# Changes to a nanobody against Staphylococcus aureus EsaC

Target, protein EsaC from Staphylococcus aureus: MEVRSGYLRKAEQYNRLEFNLSIALDDVESTAKDVQTAKSSANKDSVSVKGKAPNTLYIEKRNLMKQKLEMLGEDIDKNKESLQKAKGIAGEKASEYFNKAMN

Starting nanobody, numbered sequentially along the chain: QVQLVESGGGLVQAGGSLRLSCAASGRTDSIYAIGWFRQAPGKEREIVGAIFWSGGLTYYADSVRGRVTISRDYAQNTVYLQMNSLKPEDTAVYYCAAVLEDDLPTGRGSDLFTYWGQGTQVTVSS

Predicted complex (target, then binder):
């Protein structure tokens, strides 16, 4: 009884999940663009405009910030990959349950 | 209550195309899914396909094998059945049907759907 009445509802739930994951993917892509912008700004700071060579501490802090931005970009890529996989599974489940409800 | 009115049926040559419309009125904000069904003379009514109202996931029966597409117009509360590569065996009365969120669907296929249109005739000539 619950299996038959539940198929249409399960299909709808997975369809809604797939949609919500697509929104999360859009947010992750927007964040990835922000990180790229921050990386570009960090590179521009490597060109001093004061007419003197930057001191060693300034260069070291800038390089550390660049390293942290690179690590964040890698974490964002991993999250994007996981969300794409989850969205794919949700879509497959939605279609599977919809077929069961209609047959 | 929801009311459904099919339109767009008619006579078409084999290999041709036809687009059916299902206009919904009444409690359209409570629609859960719309299905398209057909019944040929002397045969049982069979599902053609269905669409979830919110999100737009579609289902298509194997018998129409990629020849049909279901879509909707959110502004006009209308669902379309686009049929291509029509064959004489597609000749039938075509119905749209709805289930509302307030209805707890039981059964399978057509039994899930509570509200039905009057149907529109599609005739495919050789």
């Amino acid at each position: 009884m619950e299996v038959r009445s539940g198929y249409l509802r399960k299909a709808e739930q997975y369809n809604r999940l797939e949609f919500n994951l697509s929104i999360a993917l859009d947010d992750v892509e927007s964040t990835a663009k922000d990180v790229q912008t921050a990386k570009s700004s960090a590179n521009k700071d490597s060109v001093s405009v004061k007419g003197k060579a930057p001191n060693t501490l300034y260069i070291e802090k800038r390089n550390l910030m660049k390293q942290k931005l690179e690590m964040l970009g890698e974490d964002i890529d991993k999250n994007k990959e996981s969300l794409q996989k989850a969205k794919g599974i949700a879509g497959e489940k939605a279609s599977e349950y919809f077929n069961k409800a209609m047959n | 209550q929801v009311q459904l009115v099919e339109s767009g049926g008619g006579l078409v040559q084999a290999g041709g195309s036809l687009r059916l419309s299902c206009a919904a009125s009444g409690r359209t904000d409570s629609i859960y899914a719309i299905g398209w069904f057909r019944q040929a003379p002397g045969k049982e009514r069979e599902i053609v396909g269905a669409i979830f109202w919110s999100g737009g996931l579609t289902y298509y029966a194997d018998s129409v094998r990629g020849r049909v597409t279901i879509s909707r117009d959110y502004a006009q509360n209308t669902v379309y059945l686009q049929m291509n590569s029509l064959k004489p065996e597609d000749t039938a009365v075509y119905y749209c049907a709805a289930v509302l969120e307030d209805d707890l669907p039981t059964g399978r296929g057509s039994d899930l759907f509570t509200y039905w249109g009057q149907g529109t005739q599609v005739t495919v000539s050789s």

All structures and binding effects described here were computed, and none was measured.

## L57M + R108Q

The L57M + R108Q mutant was predicted to bind worse than the starting design, which remained the parent sequence. L57 in CDR2 had rested against target N15, A94 and F98, and R108 in CDR3 against target R4 and N103. The mutant could not be placed reliably, so the effect of a more flexible methionine could not be separated from that of a lost positive charge.

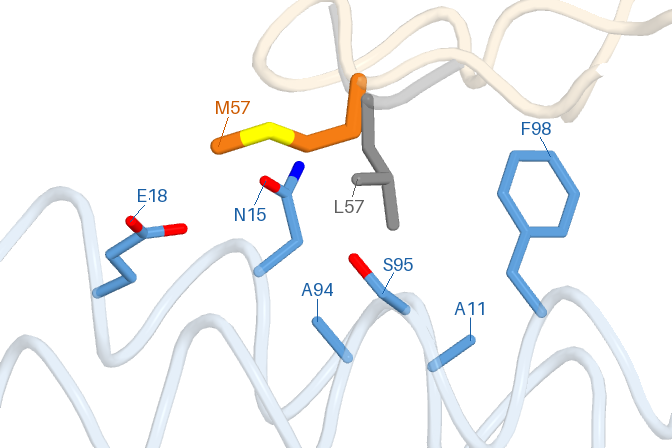
L57M overlaid on the earlier pose near target N15, A94 and F98, with the old side chain gray, the new one orange and target residues blue. Here and below, any dashes link polar atoms that lie close in one sampled model; the description keeps to bonds found in a majority of the models.

## G55F + G109D

G55F + G109D was predicted to boost binding and became the parent sequence. In CDR2, G55 had only grazed target N15, whereas phenylalanine lay against target N15, R16 and F19, probably burying more surface. In CDR3, G109 had made a backbone hydrogen bond to target A101. Aspartate instead contacted target V3 and R4 and hydrogen-bonded to the backbone of R4 and S5, a role that suits a carboxylate.

Nearby, binder L104 gained contact with target R9, and the backbones of binder P105 and S110 bonded to target S5 and R4, respectively. Neither change was tested alone.

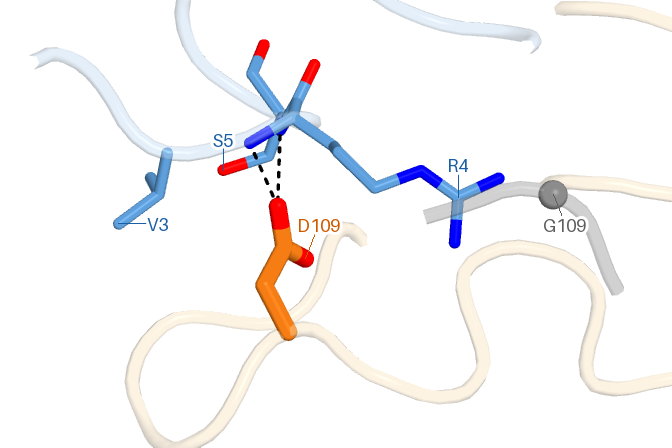
G109D beside target V3, R4 and S5, with the old binder overlaid on the new pose.

## L112V

L112V was predicted to diminish binding and was dropped. This CDR3 leucine had packed against target R4 and S5. Valine is also hydrophobic but is one carbon shorter, so it may have lacked the reach, although the mutant gave no dependable structure to confirm this.

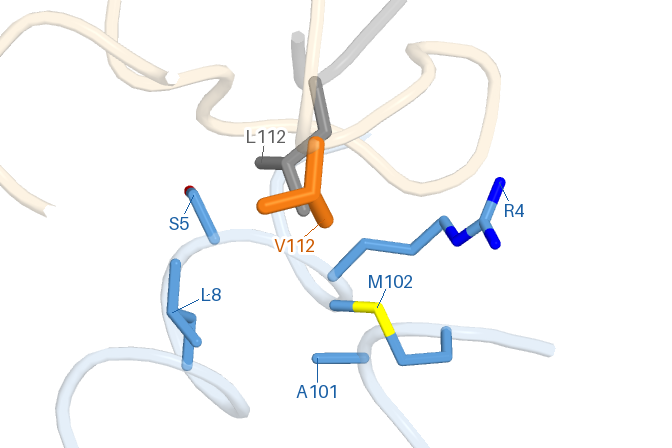
L112V among target R4, S5, L8, A101 and M102.

## Y32D + T58L + D109T + F113Y

Much worse binding was predicted for Y32D + T58L + D109T + F113Y, and the parent sequence stood. Y32 in CDR1 had contacted target L8 and E12, while T58 in CDR2 had brushed target F98. In CDR3, D109 had bonded to the target backbone at R4 and S5, and F113 had met target M102. No reliable complex emerged. An acid near target E12 or the loss of the carboxylate at 109 could have hurt, but no single change could be blamed.

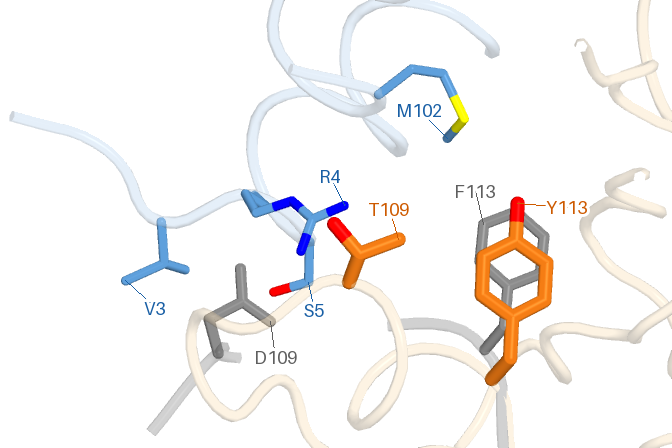
D109T + F113Y overlaid on the earlier pose, with target V3, R4, S5 and M102.

## S110A

S110A was predicted to leave binding about the same and was not kept. This CDR3 serine had hydrogen-bonded through its backbone to target R4, whereas alanine made no lasting contact. Neither that bond nor the serine hydroxyl appeared to be essential.

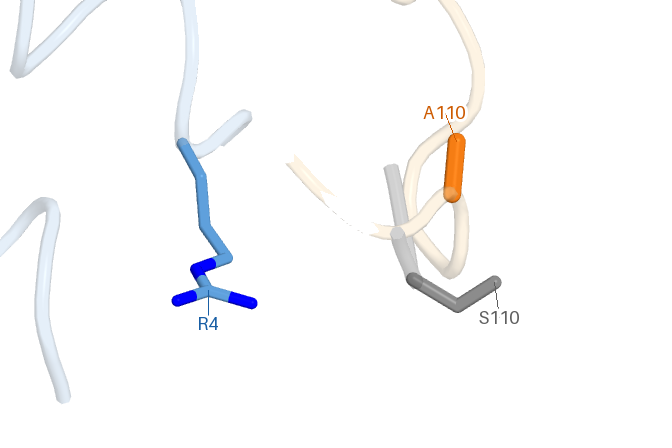
S110A next to target R4.

## I51L + S110G

The I51L + S110G mutant was predicted to bind worse and was set aside. I51 in CDR2 had made only marginal contact with target F98, and S110 had supplied its backbone bond to target R4. The mutant's position was uncertain. Since alanine had been tolerated at 110, glycine may have made the loop too flexible, or leucine at 51 may have disturbed CDR2.

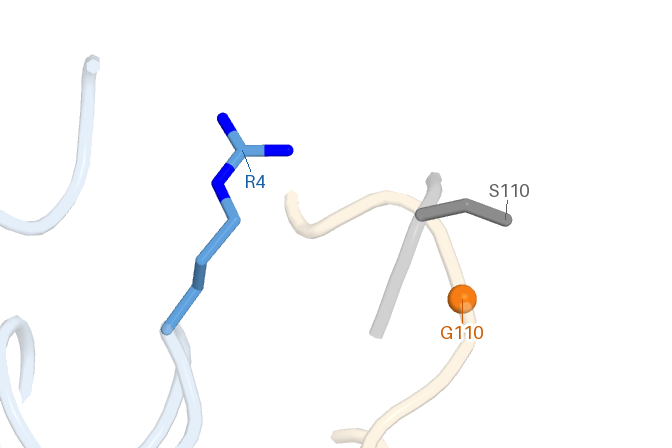
S110G next to target R4.

## F55E + P105G

F55E + P105G was predicted to diminish binding, so neither change was retained. Glutamate at 55 formed a salt bridge with target R16 but gave up the ring's contacts with target N15 and F19. In CDR3, glycine at 105 only skimmed target S5 and R9, without proline's backbone bond to S5.

Binder Y32 gained a hydrogen bond to target E12, but binder L57 lost target F98, and binder Y59 lost target M102 and N103. The new polar contacts apparently did not repay these losses.

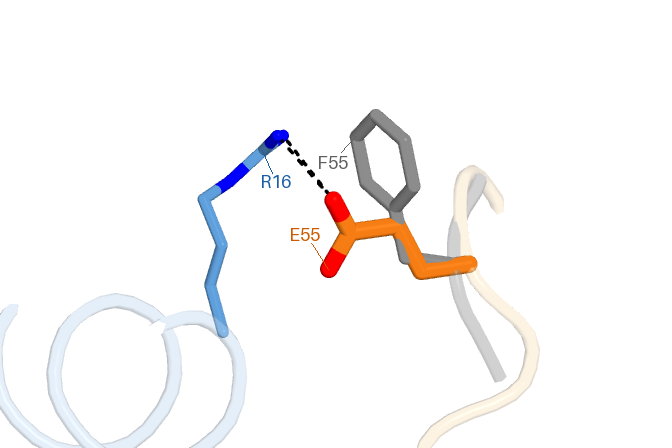
F55E beside target R16, with the old binder overlaid on the new pose.

## Y32V + F55V + L57H + L112V

With Y32V + F55V + L57H + L112V, the nanobody was predicted to bind worse, and the parent sequence was kept. The valines shortened side chains that had reached target L8 and E12 (from 32), N15, R16 and F19 (from 55), and R4 and S5 (from 112). A polar histidine replaced the leucine facing target A94 and F98. No trustworthy pose was found, and only L112V had already been seen to hurt alone.

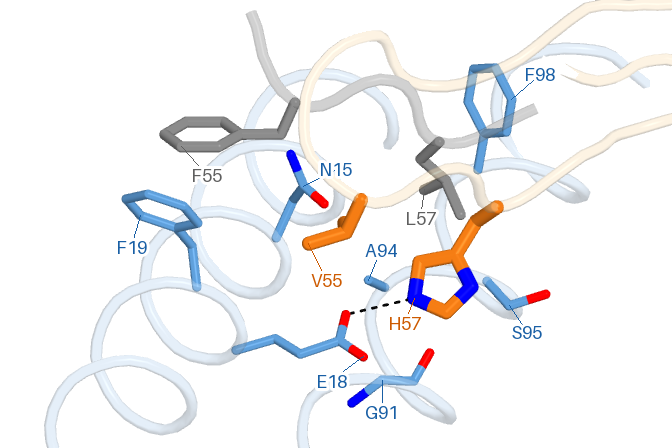
L57H + F55V near target N15, F19, A94, S95 and F98.

## L104G + D109P

L104G + D109P, both in CDR3, was predicted to diminish binding and was discarded. L104 had leaned on target R9, and D109 had engaged target V3, R4 and S5. Glycine offers no side chain for packing, while proline has neither a carboxylate nor a backbone NH. Either could have unsettled the loop, but the new contacts were unresolved.

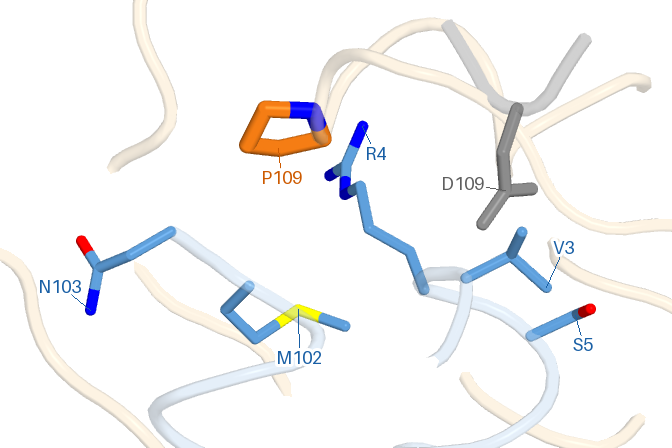
D109P overlaid on the earlier pose, near target V3, R4, S5, M102 and N103.

## F55H + L57V

Worse binding was predicted for F55H + L57V, which went no further. In the parent sequence, these CDR2 residues together covered target N15, R16, F19, A94, S95 and F98. A more polar ring and a shorter aliphatic side chain plausibly covered that surface less well, though the mutant could not be positioned with confidence.

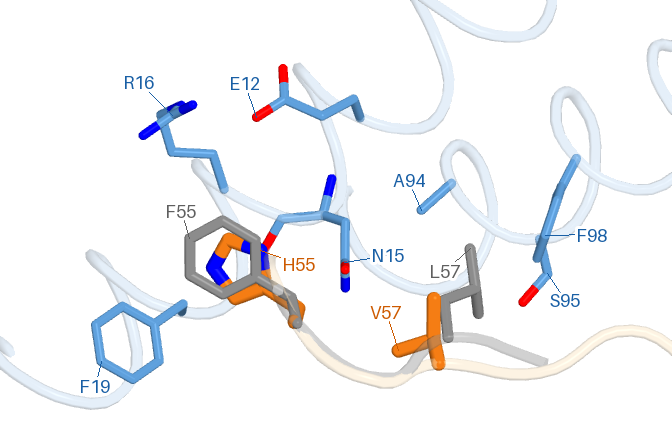
L57V + F55H overlaid on the earlier pose, with target N15, R16, F19, A94 and F98.

## F55N + P105G

The F55N + P105G mutant was predicted to bind worse and was not carried forward. It removed the ring that had met target N15, R16 and F19, along with the proline whose backbone had bonded to target S5. Its own contacts were uncertain. As with F55E + P105G, lost aromatic packing could not be told apart from a possibly looser CDR3.

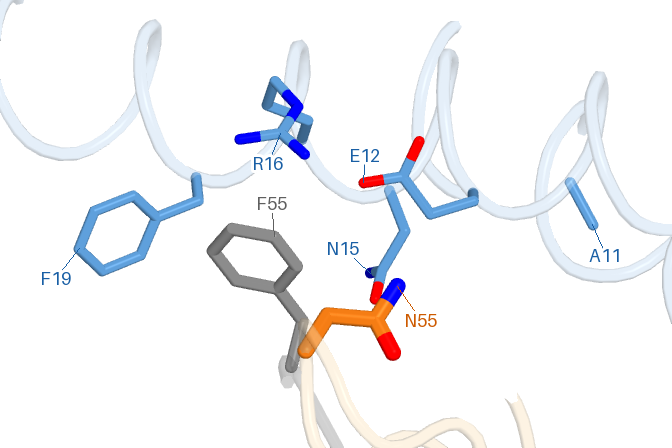
F55N overlaid on the earlier pose, beside target E12, N15, R16 and F19.

## L57M + L112W

L57M + L112W was predicted to diminish binding sharply, leaving the parent sequence in place. L57 had sat against target N15, A94, S95 and F98, and L112 against target R4 and S5. The bulky tryptophan was a possible cause, but without a reliable structure this pair alone could not establish that.

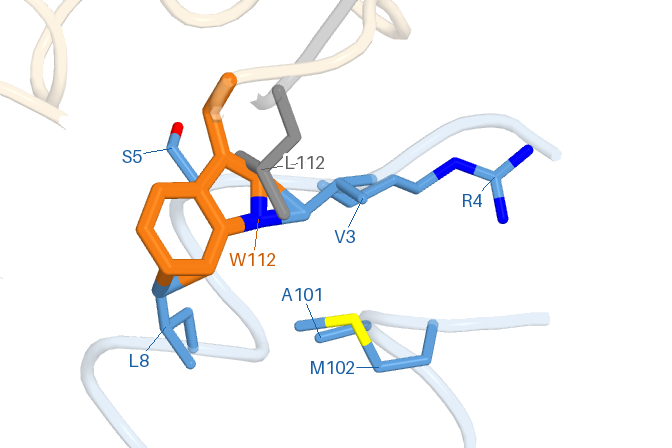
L112W among target V3, R4, S5, L8, A101 and M102.

## L112W

On its own, L112W was predicted to diminish binding greatly and was rejected. It therefore needed no help from L57M to cause a large loss. No convincing pose showed what replaced leucine's contacts with target R4 and S5. Together with L112V, the result suggested a site with a narrow size preference, where excess bulk cost more than a shorter side chain.

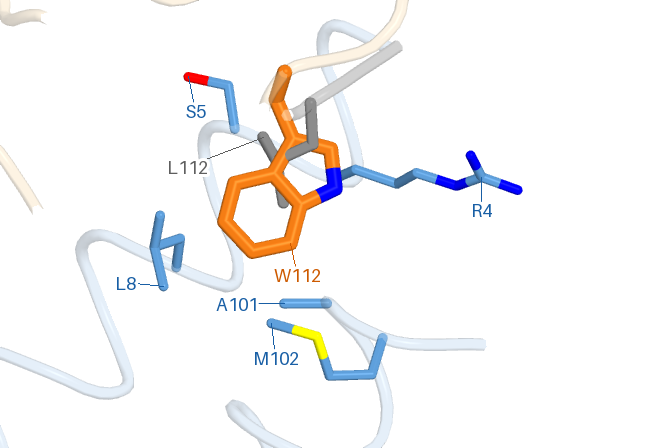
L112W with target R4, S5, L8, A101 and M102.

## F55S

The F55S mutant was predicted to bind worse, so phenylalanine stayed. Serine hydrogen-bonded to target E12 but lost the packing against target N15, R16 and F19. Binder L57 moved from target A94 and F98 to F19, and binder Y59 lost target N99. Meanwhile, binder Y32 gained a hydrogen bond to target E12, and binder I47 reached target F98. This single change isolated position 55 and suggested that the ring was worth more than the added hydrogen bonds.

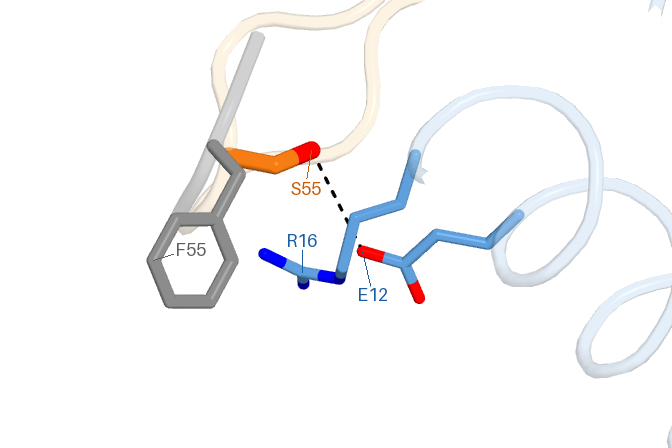
F55S near target E12 and R16, with the old binder overlaid on the new pose.

## S54K

S54K was predicted to boost binding and joined G55F + G109D in the parent sequence. Neither serine nor lysine at this CDR2 position touched the target consistently. Elsewhere, binder V99 gained contact with target L8, and binder S110 lost its backbone bond to target R4. These contacts did not clearly explain the gain.

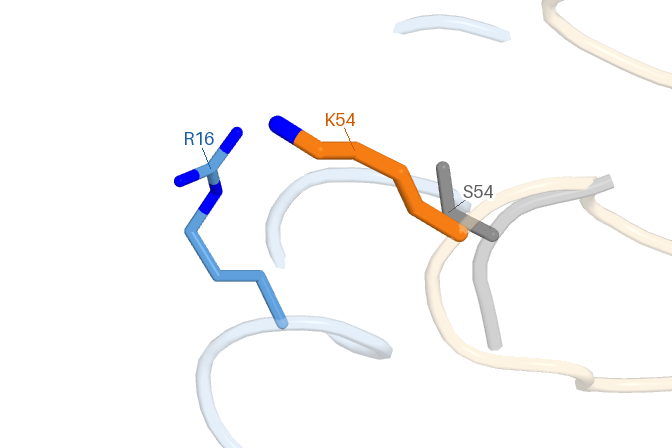
S54K with target R16.

## G107N

G107N in CDR3 was predicted to diminish binding and was dropped. Glycine had lightly touched target V3, whereas asparagine found no steady partner, and binder V99 lost target L8. The larger polar side chain may have altered the loop's shape, but the contacts offered little evidence.

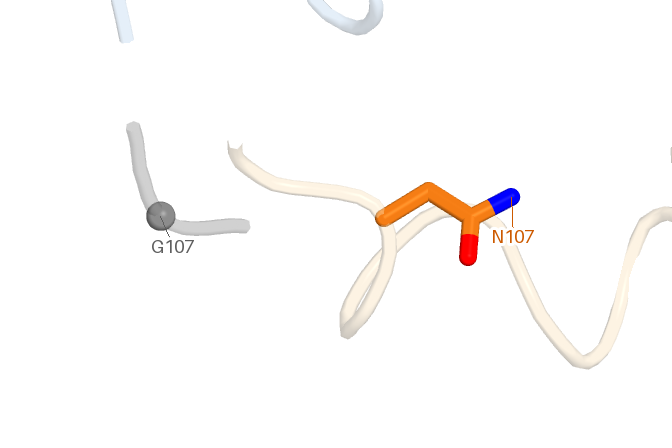
G107N with the old binder overlaid on the new pose and no target residue close enough to draw.

## F55Y + L112Y

Far worse binding was predicted for F55Y + L112Y, and the parent sequence was unchanged. F55 had covered target N15, R16 and F19, while L112 had by then reached target L8 as well as R4 and S5. The mutant had no dependable pose. Crowding at 112 would fit the tryptophan result, although a cost from the added hydroxyl at 55 could not be excluded.

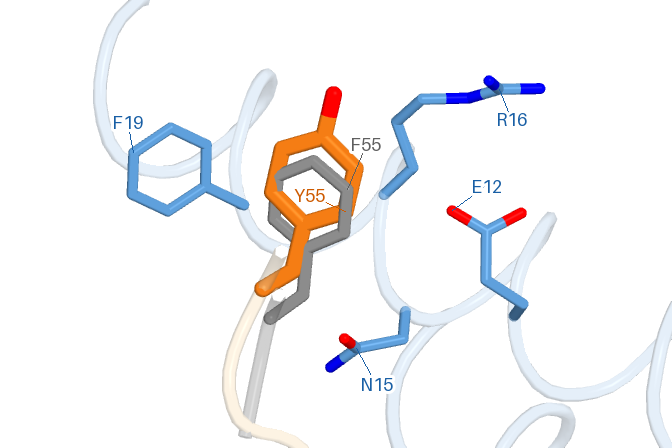
F55Y beside target E12, N15, R16 and F19.

## G56D + T58L

The CDR2 mutant G56D + T58L was predicted to bind much worse and was discarded. Aspartate lost glycine's faint contact with target N15, while leucine, like threonine, only brushed target F98. Binder L57 lost its backbone bond to target N15, binder F52 lost target A11, and binder V99 lost target L8.

Binder Y32 gained a hydrogen bond to target E12 and binder A50 met target M102, but binder E101 also came close to the like-charged target E12. A shifted loop and charge repulsion may both have contributed.

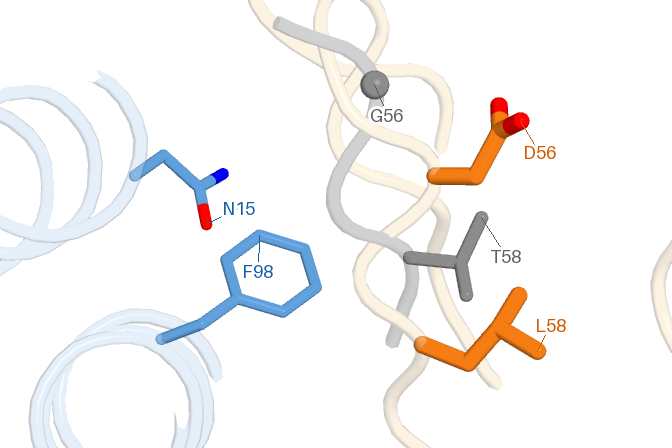
G56D + T58L with target N15 and F98.

## I34M + I51V + F52L + G107A

The I34M + I51V + F52L + G107A mutant was predicted to bind better, and all four changes were kept. Position 34 in CDR1 still made no steady target contact. In CDR2, position 51 still grazed target F98, and leucine at 52 preserved phenylalanine's contacts with target L8, A11, E12, N15 and F98, so a ring seemed unnecessary there.

In CDR3, alanine at 107 lightly touched target E2 and S5 instead of V3. Binder D109 added hydrogen bonds with target V3 and R4, while binder V99 lost target L8 and binder L112 lost target R4. Better seating of CDR3 was a possible explanation, but no individual change could be credited.

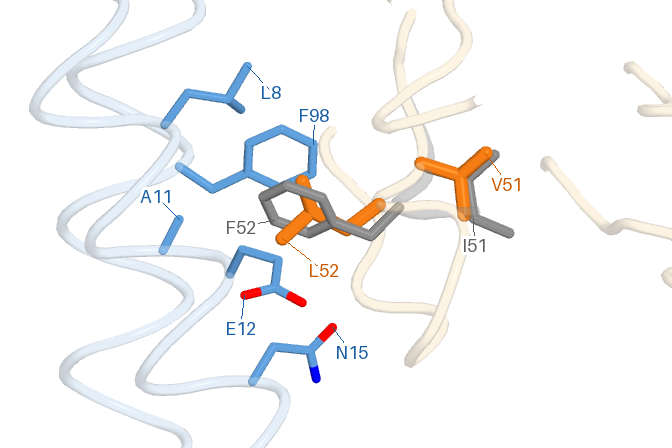
F52L + I51V among target L8, A11, E12, N15 and F98.

## The resulting design and what the predictions favored

The best design carried I34M + I51V + F52L + S54K + G55F + G107A + G109D. It was predicted to bind far better than the starting nanobody, with moderate confidence in the modelled interface.

Final sequence: QVQLVESGGGLVQAGGSLRLSCAASGRTDSIYAMGWFRQAPGKEREIVGAVLWKFGLTYYADSVRGRVTISRDYAQNTVYLQMNSLKPEDTAVYYCAAVLEDDLPTARDSDLFTYWGQGTQVTVSS

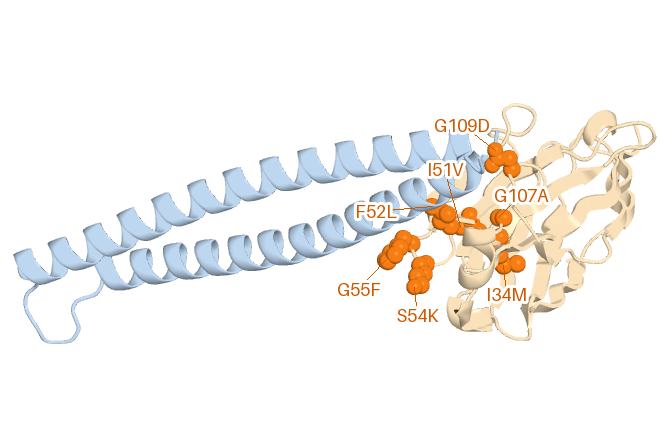
The whole final complex, with the target pale blue, the binder pale orange and side chains that differ from the start as orange spheres.

The predictions favored a largely hydrophobic CDR2 surface across the target's helices. It comprised phenylalanine at binder 55 against target N15, R16 and F19, leucine or phenylalanine at 52 against target L8 and F98, and leucine at 57 against target A94 and F98. The backbones of binder G56 and L57 bonded to target N15. Binder Y32 covered target L8 and E12, while binder I47, A50, Y59 and F113 lined the patch around target F98 and M102, though none of these was tested individually.

In CDR3, the favored design had aspartate at 109 bonding to the target's N-terminal backbone despite the nearby target E2, leucine at 104 against target S5 and R9, and leucine at 112 against target S5 and L8. Back in CDR2, lysine at 54 was favored without a steady contact.

Single changes argued against serine at binder 55, asparagine at 107, and valine or especially tryptophan at 112. Less directly, combined changes argued against other small or polar residues at 55, aspartate at 32 or 56, and extra glycines in CDR3. New hydrogen bonds or a salt bridge did not boost predicted binding when they came at the expense of hydrophobic packing by CDR2.